The starting design was a nanobody of 115 residues, modelled against a largely helical patch of an ArsC family transcriptional regulator.

Target sequence: MLKFYGIKNCNSVKKAMDYLNSKQIEFEFLDIKKLDEETLDFWLSKRSVLELVNTAGMSARKLGLNKEKLQNLSQDEIKVMILQNPTLIKRPLIVKDDEVFIAKEYESF

Starting nanobody: QLQLVESGGGLVQAGGSMRLSCAASRNVYNYVMGWHRQAPGKQRELVAKIVQNYIRYADSVKGRFTISRDNTKNTVYLQMNSLKVEDTAVYYCAARQILEEDYYWGQGTQVTVSS

Predicted structure:
Amino acid sequence: MLKFYGIKNCNSVKKAMDYLNSKQIEFEFLDIKKLDEETLDFWLSKRSVLELVNTAGMSARKLGLNKEKLQNLSQDEIKVMILQNPTLIKRPLIVKDDEVFIAKEYESF
Amino acid sequence: QLQLVESGGGLVQAGGSMRLSCAASRNVYNYVMGWHRQAPGKQRELVAKIVQNYIRYADSVKGRFTISRDNTKNTVYLQMNSLKVEDTAVYYCAARQILEEDYYWGQGTQVTVSS
């Protein structure tokens, strides 16, 4: 069963859920705002922070975060920042067969 | 403006212990806090750092030094055990916000380890 991480009131998340439902793909919806360190460590073991973080979104703008600043952070600093601001993660994030898929990558399912 | 005041330095015999304190002028839970040291004729080096609950140590002090903090007192500590003569240095408290490049520094406190 897929683990689907998102926020209910997000258009990109709704589109992804509609796509999976149209393909009769079952998934467990998980609130990304409840992200814990163990889950984040798993995601970072599969994808880079540059792939996972949306530096163009509202969360990044509020923090003054850009790609240059992100590249200069240590792994511990990155984890602190993301756990405090989980909406920095590109949505949806889907775990399928121990792999991590983000944004529109679900369209290949 | 963040202010950092170190205390606790002095003279100690090799094998002894000492605790340094760094009092911050405001809450520093989300700052990258650290202890650095500079021995005579050497470059300043990181000893230990803490941000929230994440801690890192220089290899030369692992198992002997412990960084900790008390958020209610805005204070970061460095407990130094099994001190060696090569630990002799000026120790500085440092702080940086995660997304900022510039550090705030204390004035430093001398630690002298005699044989």
């Amino acid at each position: 069963m897929l683990k689907f991480y998102g926020i209910k009131n997000c258009n990109s998340v709704k589109k992804a859920m509609d796509y999976l439902n149209s393909k009769q793909i079952e998934f467990e919806f998980l609130d990304i705002k409840k992200l814990d360190e163990e889950t984040l460590d798993f995601w970072l073991s599969k994808r880079s922070v540059l792939e996972l973080v949306n530096t163009a979104g509202m969360s990044a703008r509020k923090l003054g975060l850009n790609k240059e600043k992100l590249q200069n952070l240590s792994q511990d600093e990155i984890k602190v920042m993301i756990l405090q601001n989980p909406t920095l993660i590109k949505r949806p994030l889907i775990v399928k067969d121990d792999e991590v898929f983000i944004a529109k990558e679900y369209e290949s399912f | 403006q963040l202010q950092l005041v170190e205390s606790g330095g002095g003279l100690v015999q090799a094998g002894g212990s000492m605790r340094l304190s760094c009092a911050a002028s405001r809450n520093v839970y989300n700052y990258v806090m650290g202890w650095h040291r500079q021995a005579p004729g050497k470059q300043r080096e990181l000893v230990a750092k803490i941000v929230q609950n994440y801690i890192r140590y220089a290899d030369s002090v692992k198992g002997r030094f412990t960084i900790s903090r008390d958020n209610t007192k805005n204070t970061v500590y460095l407990q130094m055990n099994s001190l060696k003569v090569e630990d002799t240095a000026v120790y500085y408290c440092a702080a940086r916000q995660i997304l900022e490049e510039d550090y705030y520094w204390g004035q430093g406190t001398q630690v002298t380890v005699s044989s």

All three binding loops took part. In CDR1, Asn30 hydrogen-bonded to target Gln84, and Val32 rested against target Glu77. In CDR2, Val51 and Gln52 touched target Val80, Tyr54 lay across target Glu37, Asp76, Lys79 and Val80, and Arg56 formed a salt bridge with target Asp76. In CDR3, Arg96 paired with target Glu77, while Ile98 and Leu99 together covered target Leu63, Leu65, Leu73, Val80 and Met81.

All structures and binding effects here were computed, not measured. Each design was made from, and compared with, the best one so far, called the reference.

## Design 1: R96H

R96H appeared to lower predicted affinity. Arg96 had formed a salt bridge with target Glu77, whereas the histidine variant could not be placed reliably. Histidine is shorter and mostly neutral, so it probably could not replace that charge pair.

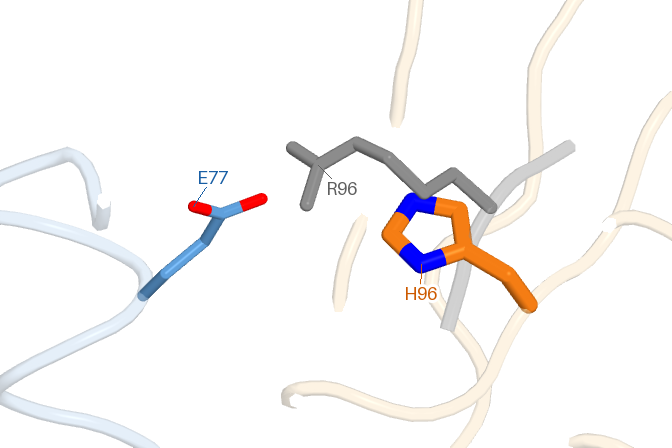
R96H beside target Glu77, with the old side chain gray, the new one orange and the target blue, as in all close-ups. These views use one predicted model apiece and draw its polar contacts as dashes; the text goes by what most predictions agree on, which may be fewer bonds.

## Design 2: Y54R and L99F

This design combined Y54R and L99F, and was predicted to bind more loosely than the reference. Tyr54 had hydrogen-bonded to target Glu37, and Leu99 had nestled among target Leu63, Leu65, Leu73 and Met81. No dependable pose emerged, and the loss could not be divided between the edits.

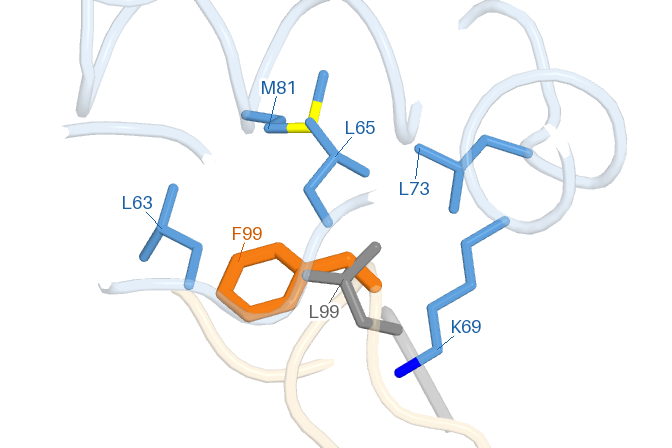
L99F among target Leu63, Leu65, Lys69, Leu73 and Met81.

## Design 3: I98M

With I98M, computed binding deteriorated. Ile98 had sat against target Leu73 and Val80, while the methionine's position was uncertain. Both side chains are nonpolar, which suggested that shape mattered here as well as hydrophobicity.

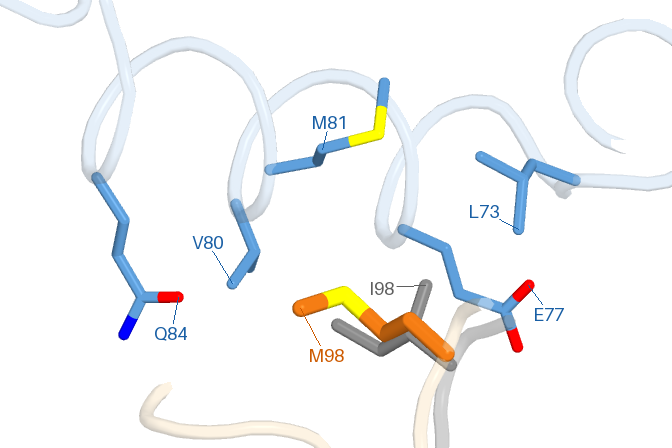
I98M with target Leu73, Glu77, Val80, Met81 and Gln84.

## Design 4: V32N and Y54N

Together, V32N and Y54N seemed to leave predicted affinity lower. Val32 had leaned on target Glu77, and Tyr54 had spread its ring over the neighbouring surface. Small polar amides may have covered these places poorly, but the modelled complex was too uncertain to tell.

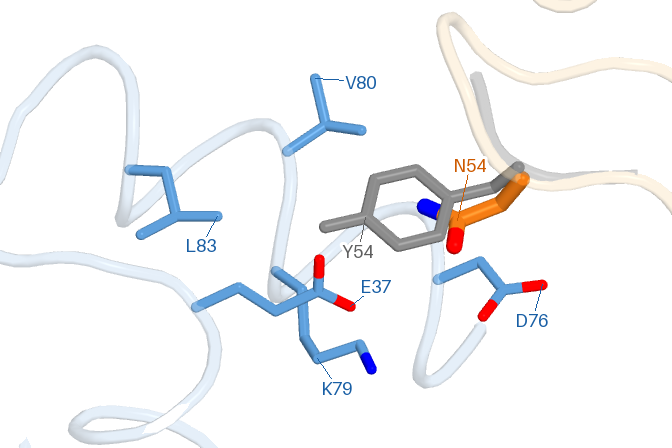
Y54N, laid onto the earlier design's pose, with target Glu37, Asp76, Lys79 and Val80.

## Design 5: N53H

The edit here was N53H, and it gave a tighter predicted binder than the reference. Asn53 had made no lasting contact, whereas His53 hydrogen-bonded to target Glu37. The imidazole's slightly longer reach probably brought a donor within range of the carboxylate. This design became the reference.

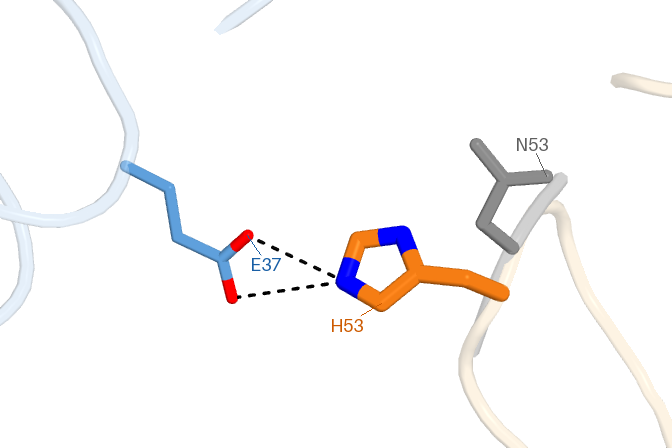
N53H beside target Glu37.

## Design 6: H53Y

After H53Y, modelled binding fell below the new reference. Tyr53 still hydrogen-bonded to target Glu37 and also pressed against it, so the contacts did not explain the decline. His53 stayed.

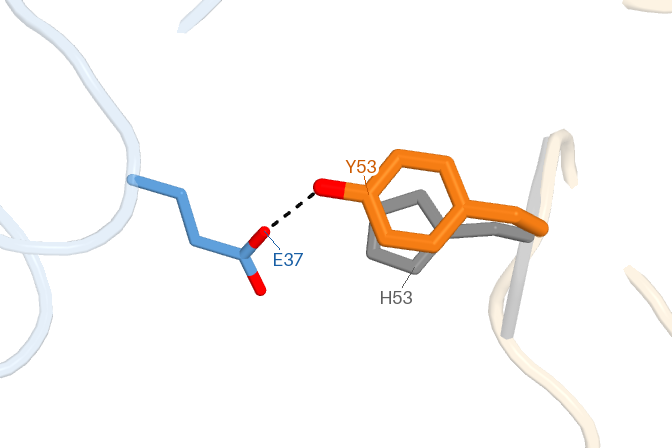
H53Y beside target Glu37.

## Design 7: N30H and Q52M

N30H with Q52M appeared to leave predicted affinity far lower. Asn30 had hydrogen-bonded to target Gln84, and Gln52 had touched target Val80. With both amides replaced, the nanobody had no trustworthy placement, and either edit could have been responsible.

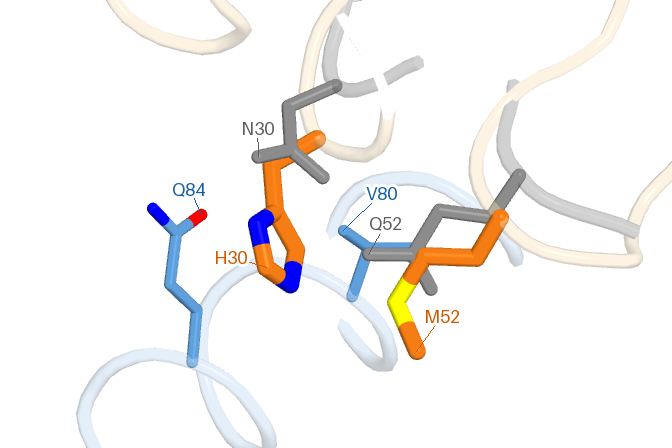
Q52M and N30H with target Val80 and Gln84.

## Design 8: N30Y and V51M

Next came N30Y with V51M, and the result was a much looser binder in the prediction. Larger side chains replaced Asn30, at target Gln84, and Val51, at target Val80. Crowding was one possible cause, though there was no reliable pose in which to check it.

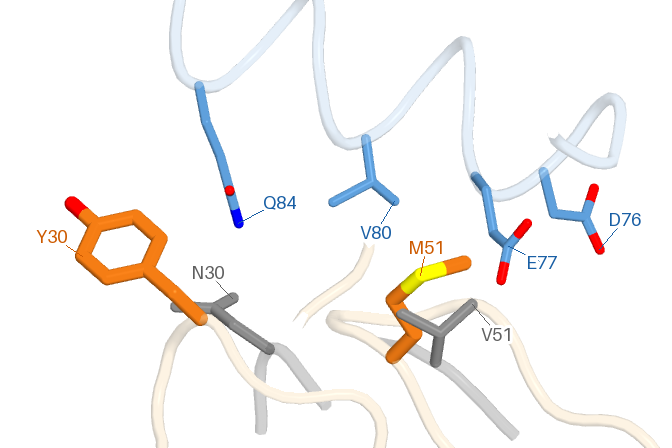
V51M and N30Y with target Asp76, Glu77, Val80 and Gln84.

## Design 9: Y54R

With Y54R alone, predicted binding worsened. Arg54 formed a salt bridge with target Glu37 and still touched target Asp76 and Val80, but lost the tyrosine's contact with target Lys79. Elsewhere, binder Leu99 parted from target Met81. The new charge pair apparently did not repay the lost packing.

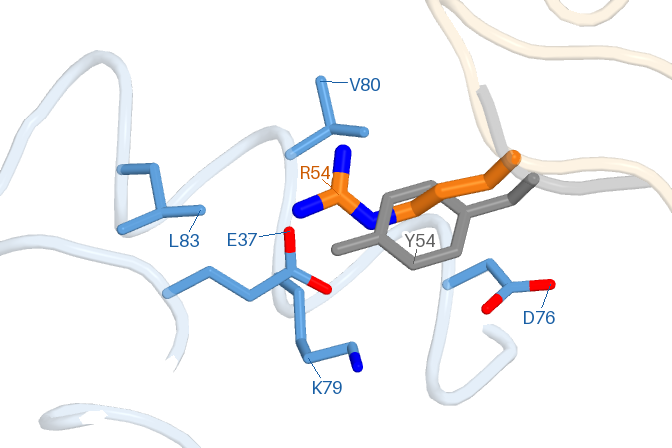
Y54R with target Glu37, Asp76, Lys79 and Val80.

## Design 10: Y54R and I98F

Pairing Y54R with I98F seemed to reduce computed affinity sharply. In the reference, Ile98 touched target Glu77 as well as Leu73 and Val80, but neither new side chain could be located with confidence. Since Y54R alone had cost less, the bulky phenyl ring probably added to the damage.

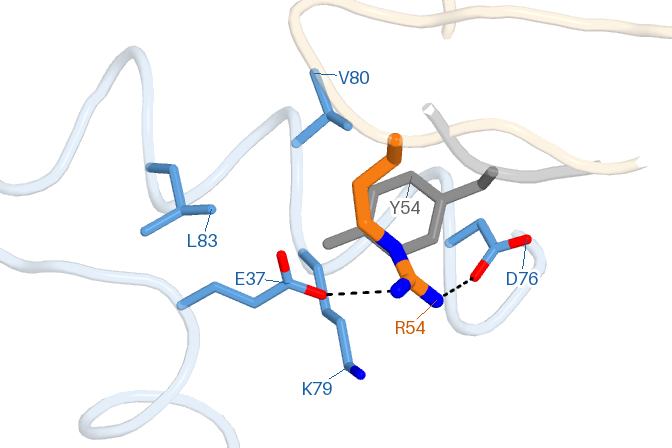
Y54R, one edit of this pair, with target Glu37, Asp76, Lys79 and Val80.

## Design 11: I98V

The single edit I98V produced a far looser predicted binder than the reference. Valine is only one carbon smaller than isoleucine, yet the variant had no settled pose. That carbon may have helped fill the space between target Leu73, Glu77 and Val80.

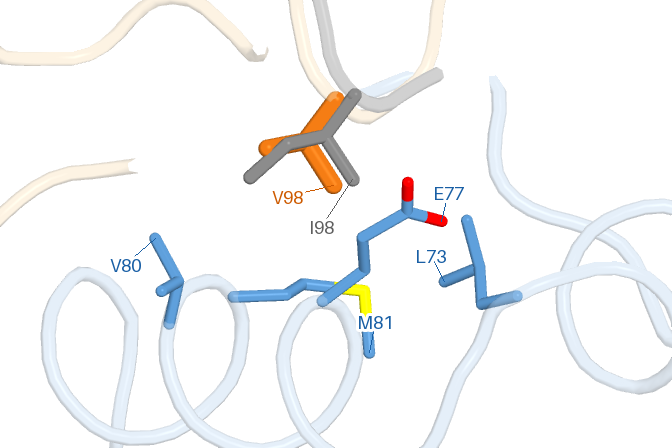
I98V with target Leu73, Glu77, Val80 and Met81.

## Design 12: V51L

With V51L, computed binding improved. Val51 had touched only target Val80, while Leu51 also reached target Glu77. The longer nonpolar side chain probably closed a gap, since even a glutamate offers carbon atoms to pack against. The new reference carried Leu51 and His53.

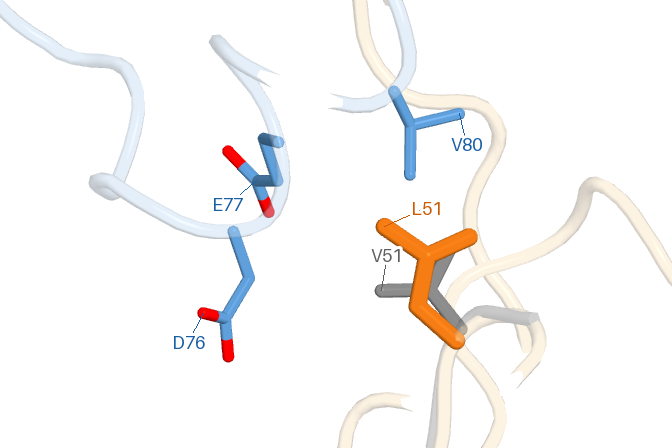
V51L with target Asp76, Glu77 and Val80.

## Design 13: Y54F and Y103S

Y54F with Y103S appeared to leave predicted affinity about where it was. Phe54 lost the hydrogen bond to target Glu37 but kept the ring's packing against target Glu37, Asp76, Lys79 and Val80. Binder position 103 made no persistent contact before or after. Unless the edits offset each other, the ring mattered more than its hydroxyl. Neither edit was kept.

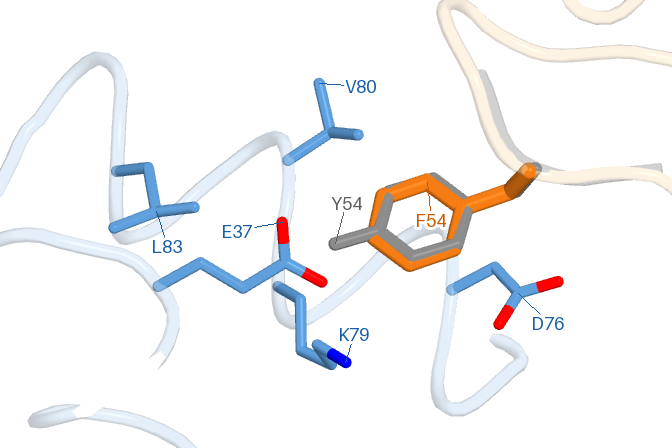
Y54F with target Glu37, Asp76, Lys79 and Val80.

## Design 14: N30D and M33V

This design joined N30D to M33V, and was predicted to bind more tightly than the reference. Asp30 hydrogen-bonded to target Gln84, as Asn30 had, and binder position 33 had no steady contact in either form. A carboxylate may have accepted that bond more strongly, or Val33 may have supported the loop, but the two effects were not separated. Both edits were carried forward.

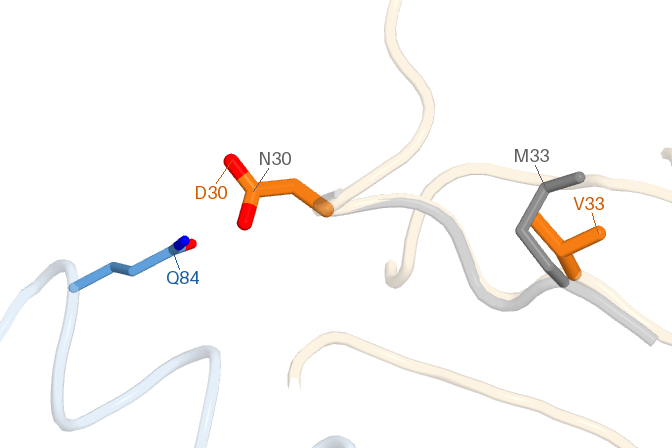
N30D and M33V with target Gln84.

## Design 15: I98T

After I98T, modelled binding declined. Thr98 kept contact with target Glu77 but lost target Leu73 and Val80, and binder Leu99 no longer met target Met81. Threonine is branched like isoleucine, but was probably too short to span this nonpolar surface.

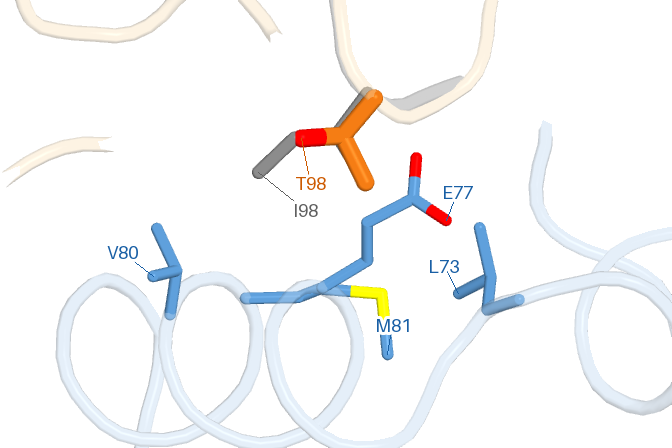
I98T with target Leu73, Glu77, Val80 and Met81.

## Design 16: L99D

L99D seemed to leave predicted affinity much lower. Leu99 had fitted among target Leu63, Leu65, Leu73 and Met81, whereas Asp99 merely grazed target Leu63 and Lys69. The likely causes were lost hydrophobic packing and the high cost of taking a carboxylate out of water.

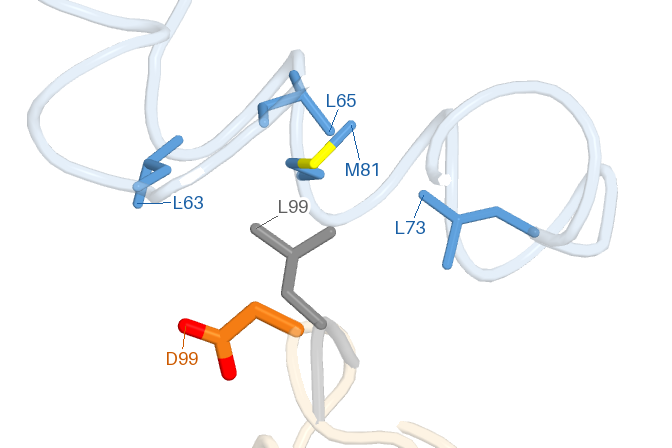
L99D among target Leu63, Leu65, Leu73 and Met81.

## Design 17: Y54R and I98L

Here the edits were Y54R and I98L, and the binder was predicted to be far looser than the reference. Arg54 again paired with target Glu37 and gave up target Lys79, while Leu98 missed target Leu73. Binder His53 also lost its hydrogen bond to target Glu37, perhaps because the arginine competed for the same carboxylate.

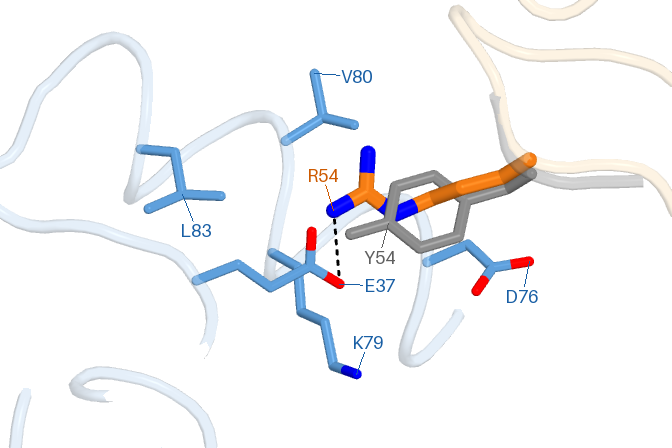
Y54R with target Glu37, Asp76, Lys79, Val80 and Leu83.

## Design 18: D30S and Q52L

With D30S and Q52L, computed binding deteriorated greatly. Ser30 retained the hydrogen bond to target Gln84, and Leu52 still lay against target Val80. The contacts therefore did not account for the drop or single out either edit.

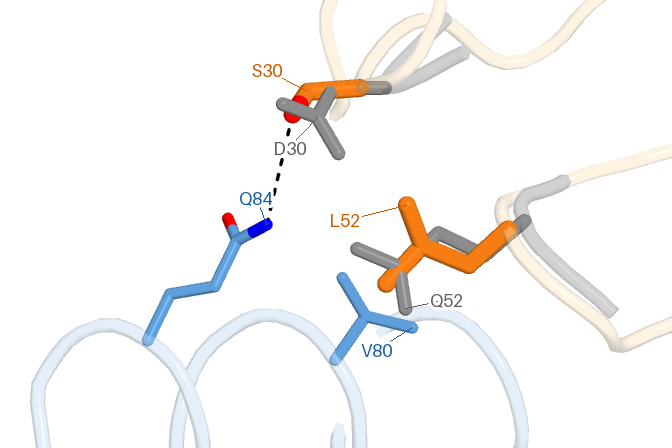
Q52L and D30S with target Val80 and Gln84.

## Design 19: R56E and I98V

R56E with I98V appeared to lower predicted affinity. The salt bridge to target Asp76 vanished, as would be expected when an acid replaces its basic partner. Val98 touched target Glu77 but fell short of target Leu73 and Val80. I98V had already been damaging alone in an earlier reference, so the cost of R56E itself remained unknown.

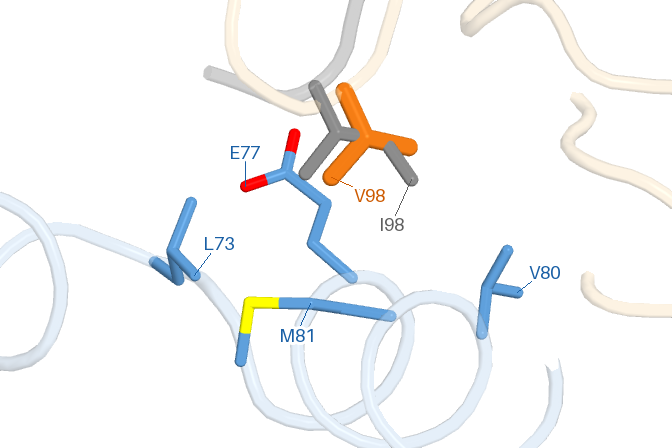
I98V, one edit of this pair, with target Leu73, Glu77, Val80 and Met81.

## The resulting design

Design 14 ranked highest in the series. It carried N30D, M33V, V51L and N53H, had a confidently modelled interface, and was predicted to bind far better than the starting nanobody.

Final sequence: QLQLVESGGGLVQAGGSMRLSCAASRNVYDYVVGWHRQAPGKQRELVAKILQHYIRYADSVKGRFTISRDNTKNTVYLQMNSLKVEDTAVYYCAARQILEEDYYWGQGTQVTVSS

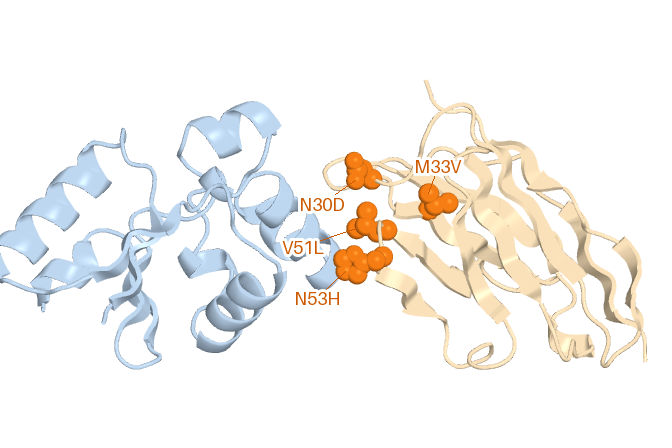
The final complex, with the target pale blue, the binder pale orange and the side chains that differ from the start as orange spheres.

## What the target wanted

The predictions favored a closely fitted hydrophobic pair in CDR3, with Ile98 against target Leu73, Glu77 and Val80, and Leu99 among target Leu63, Leu65, Leu73 and Met81. In CDR2, they favored leucine at 51, reaching target Glu77 and Val80, and an aromatic ring at 54, whose hydroxyl seemed dispensable.

Around this core, the preferred side chains were polar: His53 for target Glu37 and Arg96 for target Glu77. The best design also placed Asp30 at target Gln84, Val32 at target Glu77, Gln52 at target Val80 and Arg56 at target Asp76. The case for these was less direct, because they were edited only alongside other positions.

The predictions argued against shortening or reshaping binder Ile98, putting an acid at 99, exchanging the ring at 54 for arginine, and using histidine at 96 or tyrosine at 53. Overall, they favored keeping the nonpolar fit intact and adding polar contacts where these did not disturb it.